# Antibody variants against Chamaesiphon NblA

Target, phycobilisome degradation protein NblA: MNQSTTVSPSVLRLIWKSVLEFNYQILLSLPDRDLSEAIAQKVKERIVLAPDEAQRLDDYVASKLLLIRDLAIVN

Starting antibody Fv: VH: QITLKESGPTLVKPTQTLTLTCTVSGFSVADYNVHWIRQPPGKALEWLGVIEDNGNKHYNAAFMSRLTITKDNSKNQVVLTMNNMDPVDTATYYCAREDKTLDVIVYWGQGTLVTVSS VL: DIQMTQSPSSLSASVGDRVTITCKASQDLLFFVAWYQQKPGKAPKLLIYDADLRNTGVPDRFSGSGYGTDFTFTISSLQPEDIATYFCQQNLYKRRTFGQGTKLEIK

Modelled complex:
């Protein structure tokens, strides 16, 4: 049976709103792991996540780091 | 109450420079992003540019060679300057403010029609 | 440059009809799309933000959906006061882009 690895719509919005609150220099300069952890921590300050939800958050953010850095460059 | 009001000339001759002033109340231009948008009669909205709370500016690429947006925090005003006006620039010009949390334009001025003709 | 293409450019519908307007983006916008209503002679009014969230005071008949490049705005039961032009707008990038608009008329 296939399991969903997707992030819920409300968490998804919170992730991207949180990303846009970062200073652009931080989004460009932190190593991948540190950036993922910083974004995930900012999300966790605003919502309580079960361990499996927290893992899906971490995986999602890691999969989007190129887009996140591109947004910092363009904006 | 948050308000924005555009003021300036309603008739401009071709090649002249347009200067429009957006005077705001209910908030400080030092704390919010303010946009300029225009709409030729019967046509689509065209985003012109934004001046951010920190003074950073972003312009529509089609206009950036002749467009300047500035602000005066002490007067609570945002100023649009557009050089080398042409009849195709005839439009209603709006200033508008973002909501800080939503990052979308929410509050609009009433707009001012600027006609460019001989 | 981000392009926002609305369909249709105009439409005519009867009171009570379901109306659907689409907006296609030239690249991935995630959920960063807003919908505005502009009545004749007036400034635009924000109806929908973040693709599917209603702004305060907006009636339930107005809704939005979509993610990525394809976005939909729906009026579930058209009312006479809904005569307006409707615009989508992207706000993922600081340089904003409006769609070309959809003029809605009542038959």
């Amino acid at each position: 049976m296939n399991q969903s690895t997707t992030v819920s719509p409300s968490v998804l919005r919170l992730i991207w709103k949180s990303v846009l609150e970062f200073n652009y220099q931080i989004l460009l300069s932190l190593p991948d792991r540190d950036l993922s952890e910083a974004i995930a921590q900012k999300v966790k300050e605003r919502i309580v996540l079960a361990p499996d939800e927290a893992q899906r958050l971490d995986d999602y953010v890691a999969s989007k780091l190129l887009l996140i850095r591109d947004l910092a460059i363009v904006n | 109450q948050i308000t924005l009001k555009e003021s300036g000339p309603t008739l401009v001759k071709p090649t002249q420079t347009l200067t429009l002033t957006c005077t705001v109340s209910g908030f400080s231009v030092a704390d919010y992003n303010v946009h300029w948008i225009r709409q030729p009669p019967g046509k689509a909205l065209e985003w012109l540019g934004v001046i951010e709370d920190n003074g950073n500016k972003h312009y529509n690429a089609a206009f950036m060679s002749r467009l300047t947006i500035t602000k005066d925090n002490s007067k609570n005003q945002v100023v649009l300057t557009m050089n080398n006006m042409d009849p195709v620039d005839t439009a209603t010009y709006y200033c508008a403010r973002e909501d800080k949390t939503l990052d979308v334009i929410v509050y609009w001025g009433q707009g001012t029609l600027v006609t460019v003709s001989s | 440059d981000i392009q926002m293409t609305q369909s249709p450019s105009s439409l005519s519908a009867s009171v009570g009809d379901r109306v659907t307007i689409t907006c296609k983006a030239s690249q991935d916008l995630l959920f960063f799309v807003a919908w505005y209503q502009q009545k004749p002679g007036k400034a635009p009014k924000l109806l929908i933000y973040d693709a599917d969230l209603r702004n305060t005071g907006v009636p339930d008949r107005f809704s939005g959906s979509g993610y990525g490049t394809d976005f939909t705005f729906t009026i579930s039961s058209l009312q006479p006061e809904d005569i307006a032009t409707y615009f989508c707008q992207q706000n993922l990038y600081k340089r904003r882009t409006f769609g070309q608009g959809t003029k809605l008329e009542i038959k």

The starting site is largely helical. VL CDR-L1 lies against target Arg13, Trp16, Leu20 and Leu67, CDR-L2 pairs aspartates with Arg13 and Lys17, and CDR-L3 reaches Tyr24, Leu71, Val74 and the terminal Asn75.

Numbering is sequential along each chain; antibody residues carry VH or VL, and unprefixed residues belong to the target. All structures and binding outcomes here are computed, and none comes from an experiment.

## VH D103F and VL Y93L

VH Asp103 in CDR-H3 has no stable target contact, while VL Tyr93 in CDR-L3 rests on Leu71 and Val74. The predicted effect is positive, and this candidate becomes the parent, the design on which further mutations are made.

VH Phe103 meets Lys17 and Leu20, while VL Leu93 keeps only Val74. VL Asp50 now packs against Arg13, and VL Arg95 hydrogen-bonds to the Val74 backbone. Added nonpolar burial may help, though neither mutation is tested alone.

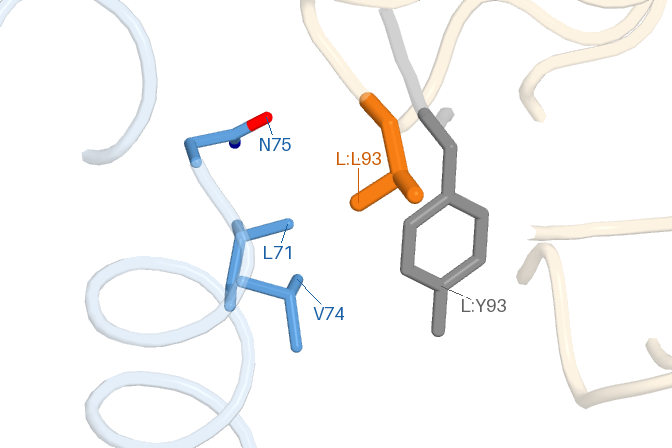
VL Y93L near Leu71, Val74 and Asn75, with the old side chain gray, the new one orange and target residues blue. In every panel, a dashed line is a polar contact in that particular model; some don't hold up in repeat predictions, and the text doesn't count them.

## VL L30P

VL Leu30 in CDR-L1 touches Trp16. With proline, computed binding goes down, and the parent stays.

The Trp16 contact survives and VL Asp28 gains a salt bridge to Lys64, but the VL Asp50 packing and VL Arg95 hydrogen bond disappear. Proline's constrained backbone may shift the loop and its neighbours.

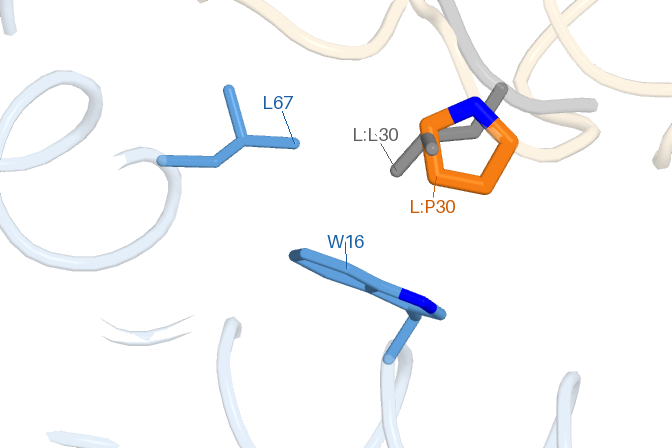
VL L30P beside Trp16 and Leu67.

## VL F32Y and VL L53I

VL Phe32 in CDR-L1 sits against Trp16, Lys17 and Leu20, and VL Leu53 in CDR-L2 against Arg13. The candidate ranks far lower and is dropped.

The complex cannot be modelled reliably, so contacts offer no explanation. A buried tyrosine hydroxyl or an awkwardly branched isoleucine could be responsible.

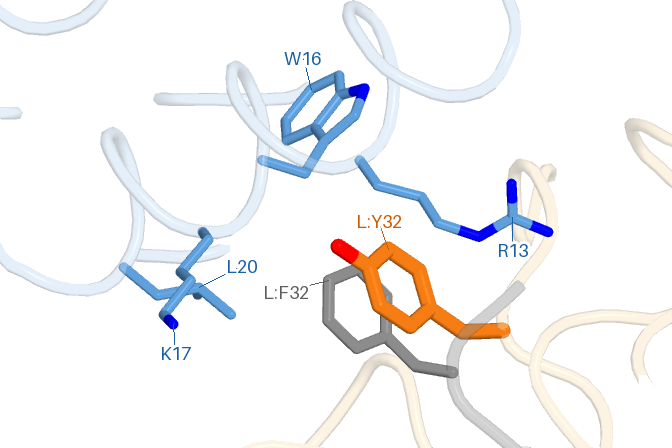
VL F32Y with Arg13, Trp16, Lys17 and Leu20.

## VH L102E and VL F32Q

VH Leu102 in CDR-H3 makes a backbone hydrogen bond to Lys17, while VL Phe32 covers Trp16, Lys17 and Leu20. Together the mutations are predicted to diminish binding, so the parent stands.

VH Glu102 adds a salt bridge to Lys17, and VH Phe103 reaches Glu21. VL Gln32 hydrogen-bonds to Lys17 but gives up the ring's packing, a loss that plausibly outweighs the polar gains.

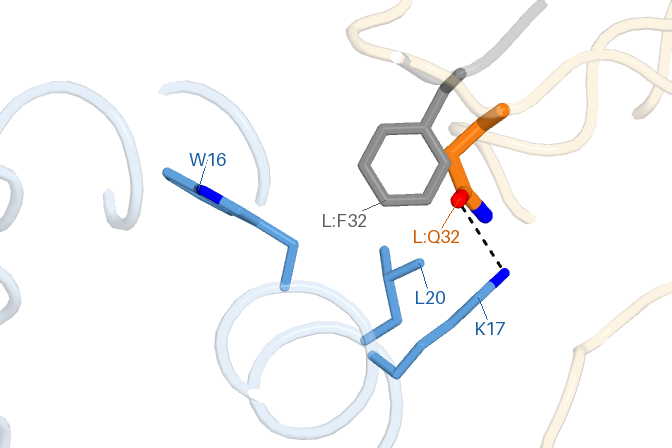
VL F32Q facing Trp16, Lys17 and Leu20.

## VL L93Q

VL Leu93 leans on Val74. Glutamine here ranks lower and is not kept.

It still touches Val74, and VL Leu30 picks up Leu67, but VL Arg95 loses its hydrogen bond. A polar amide is probably a poorer partner for valine than leucine is.

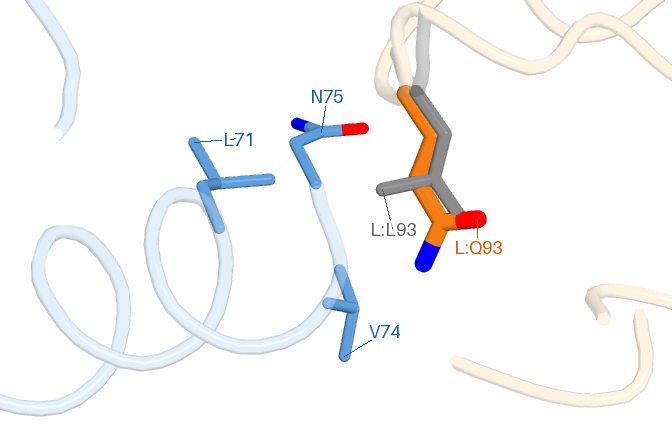
VL L93Q near Leu71, Val74 and Asn75.

## VL L30Y and VL R95Y

VL Leu30 contacts Trp16, and VL Arg95 in CDR-L3 bonds to the Val74 backbone. Computed binding goes down sharply, and both mutations are discarded.

No trustworthy arrangement of the complex emerges. The rigid rings may crowd the loops, but their separate effects are unknown.

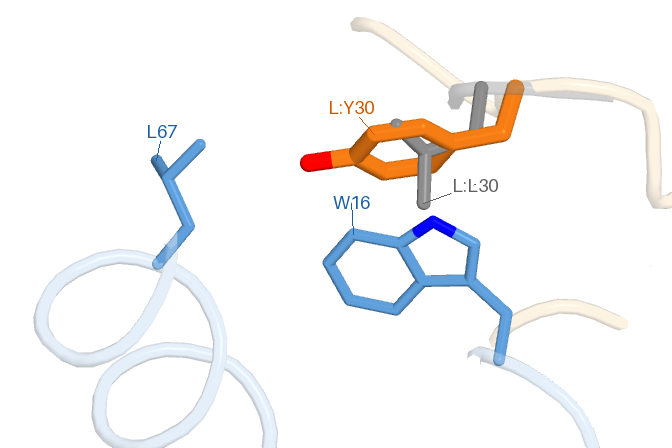
VL L30Y alongside Trp16 and Leu67.

## VL R95K

Lysine replaces VL Arg95, the hydrogen-bond donor to the Val74 backbone. Predicted binding is essentially unchanged, and the parent keeps arginine.

VL Lys95 makes no lasting target contact, suggesting that this hydrogen bond contributes little.

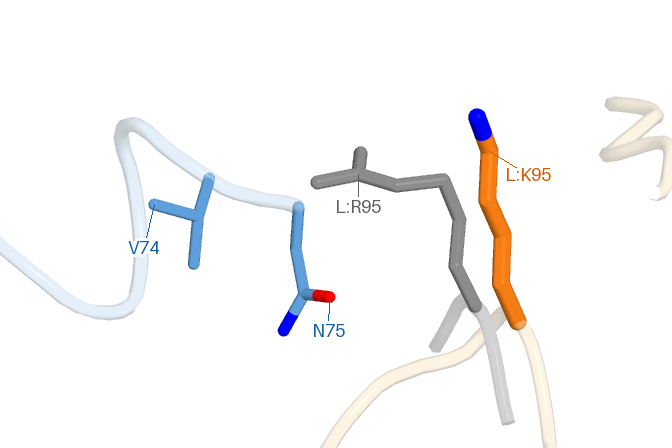
VL R95K near Val74 and Asn75.

## VL K94Q

VL Lys94 in CDR-L3 lies along Tyr24 and Asn75, with a backbone hydrogen bond to the latter. The predicted effect is negative, so lysine stays.

VL Gln94 preserves the backbone bond but loses both packing contacts. Lysine's longer hydrocarbon stretch probably fits better against the tyrosine ring.

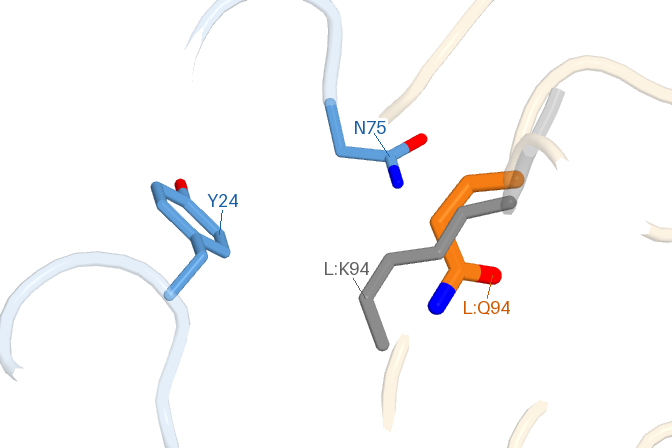
VL K94Q with Tyr24 and Asn75.

## VL L53A

VL Leu53 rests against Arg13. The alanine candidate ranks about level with the parent and is not adopted.

VL Ala53 no longer reaches the target, VL Phe31 leaves Leu12, and VL Asp50 stops packing against Arg13. These contacts appear dispensable.

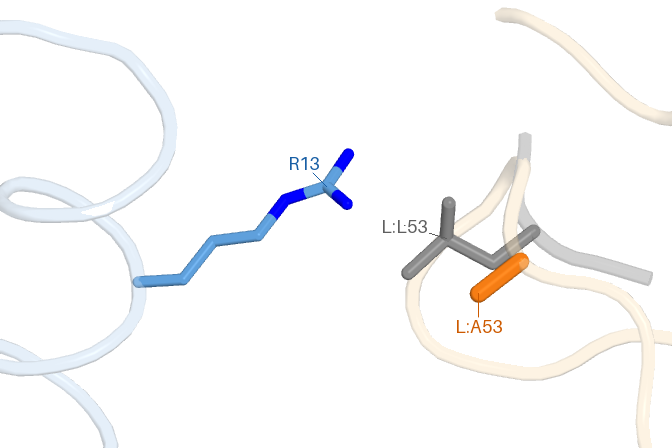
VL L53A beside Arg13.

## VH L102E

VH Leu102, whose backbone bonds to Lys17, now changes alone. The mutation is predicted to boost binding and joins the parent.

A salt bridge to Lys17 replaces the backbone bond, plausibly suiting this basic patch. The result also points to VL F32Q as the liability in the earlier pair.

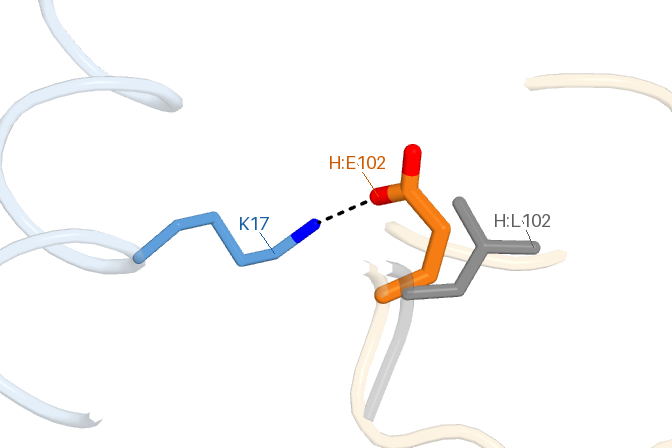
VH L102E facing Lys17.

## VL N91Y

VL Asn91 in CDR-L3 has no persistent contact with the target. With tyrosine, computed binding goes up, making this the new parent.

VL Tyr91 only grazes Leu20, too little to explain the gain. The ring might instead support the surrounding loops.

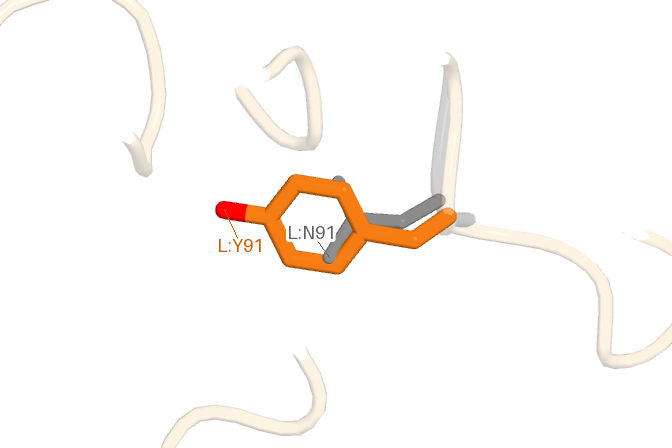
VL N91Y, with no target residue close enough to draw.

## VL L30I and VL L92D

VL Leu30 touches Trp16, and VL Leu92 in CDR-L3 touches Leu71. The predicted effect is strongly negative, and the parent is retained.

VL Ile30 keeps Trp16 and adds Leu67, while VL Asp92 stays against Leu71, joined by VL Leu93. Framework VL Tyr67 trades Leu12 for a hydrogen bond to Tyr60, and VL Phe31 loses Lys17. Placing a charge against nonpolar Leu71 is a likely cost, though the pair leaves this unresolved.

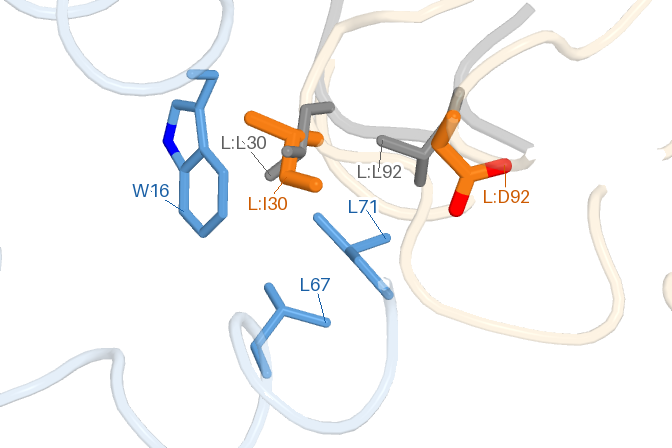
VL L92D and VL L30I with Trp16, Leu67 and Leu71.

## VL D50L

VL Asp50 in CDR-L2 packs against Arg13 and forms salt bridges with both Arg13 and Lys17. Leucine ranks far lower, so aspartate remains.

VL Leu50 still touches Arg13, but both bridges vanish. VL Phe31 also loses Lys17, and VL Tyr67 loses Leu12. A negative charge shared by these two basic residues appears central to the interface.

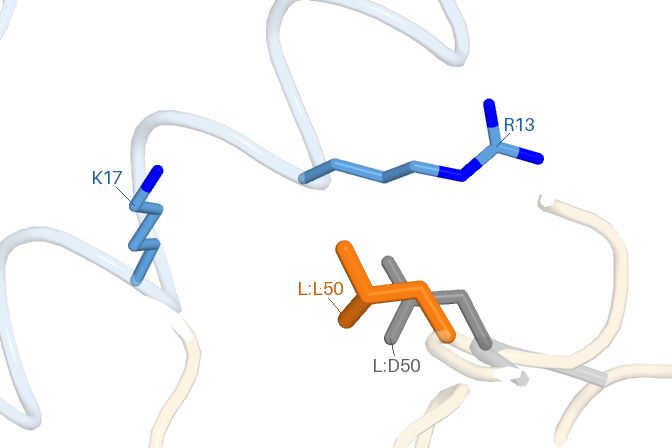
VL D50L near Arg13 and Lys17.

## VL D52L

VL Asp52, also in CDR-L2, has a salt bridge to Arg13. Computed binding holds steady, and the parent is unchanged.

VL Leu52 makes no stable contact and VL Asp50 loses its Arg13 packing, but VH Glu102 gains a bridge to Arg13. That substitute pairing may cover the loss.

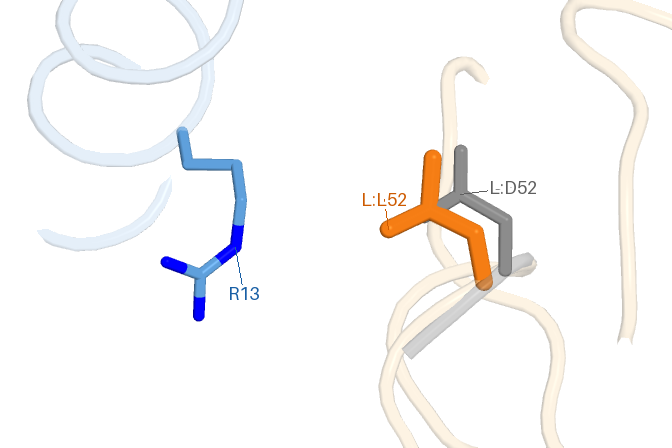
VL D52L beside Arg13.

## VL L53Y

Tyrosine replaces VL Leu53, which lies on Arg13. The predicted effect is neutral, and leucine is kept.

VL Tyr53 touches the same residue. With alanine also tolerated, side-chain size seems to matter little here.

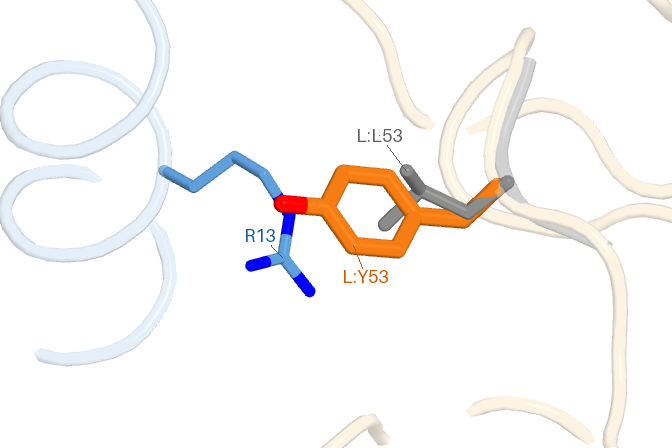
VL L53Y alongside Arg13.

## VL R95K in the current parent

VL Arg95 now only brushes Asn75. The lysine candidate again ranks about the same and is not carried forward.

VL Lys95 has no steady partner on the target, consistent with a minor direct role for this position.

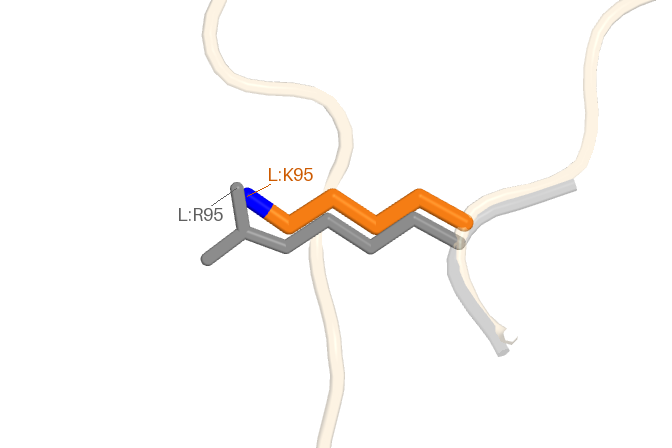
VL R95K, with no target residue near enough to show.

## VH E102Q

VH Glu102 forms a salt bridge with Lys17. Predicted binding hardly moves, and glutamate stays.

VH Gln102 hydrogen-bonds to Lys17 instead. The advantage over leucine may therefore come from a polar side chain that engages lysine, with or without a charge.

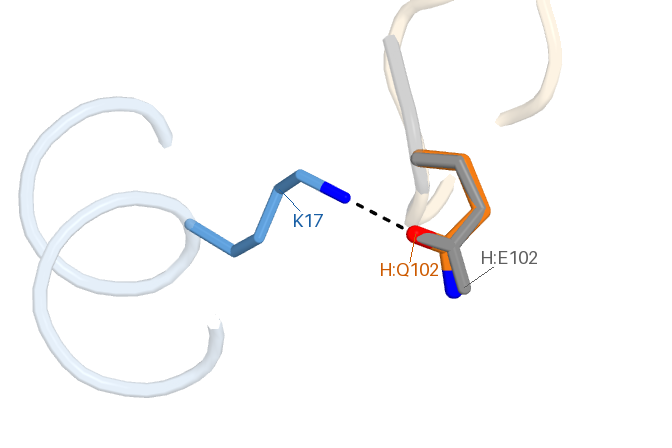
VH E102Q facing Lys17.

## The resulting design and the target's preferences

The best design carries VH L102E, VH D103F, VL N91Y and VL Y93L, and ranks far higher than the start in predicted binding.

Its sequence: VH: QITLKESGPTLVKPTQTLTLTCTVSGFSVADYNVHWIRQPPGKALEWLGVIEDNGNKHYNAAFMSRLTITKDNSKNQVVLTMNNMDPVDTATYYCAREDKTEFVIVYWGQGTLVTVSS VL: DIQMTQSPSSLSASVGDRVTITCKASQDLLFFVAWYQQKPGKAPKLLIYDADLRNTGVPDRFSGSGYGTDFTFTISSLQPEDIATYFCQQYLLKRRTFGQGTKLEIK

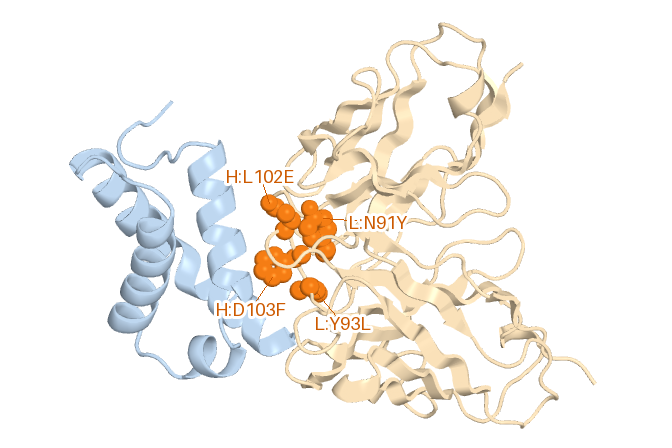
The whole final complex, with the target pale blue, the antibody pale orange and side chains that differ from the start as orange spheres.

The predictions favor acidic and polar partners for Arg13 and Lys17: above all VL Asp50, supported by glutamate or glutamine at VH 102. Around Trp16 and Leu20 they favor nonpolar packing, with VL Phe32 accompanied by VL Leu30, VL Phe31 and VH Phe103. Of these, VL Phe31 is never varied and VH Phe103 is tested only in a pair. Tyrosine is preferred to asparagine at VL 91, perhaps indirectly.

Toward the target's C-terminus, the favored design sets VL Leu92 on Leu71, VL Leu93 on Val74, and the long VL Lys94 along Tyr24 and Asn75. There is more freedom at VL 52 and VL 53, and VL 95 accepts lysine.

The predictions argue against leucine in place of the charge at VL 50, proline at VL 30, and glutamine at VL 32, 93 or 94. The VL pairs F32Y/L53I, L30Y/R95Y and L30I/L92D are strongly disfavored, although the loss cannot be assigned to either member.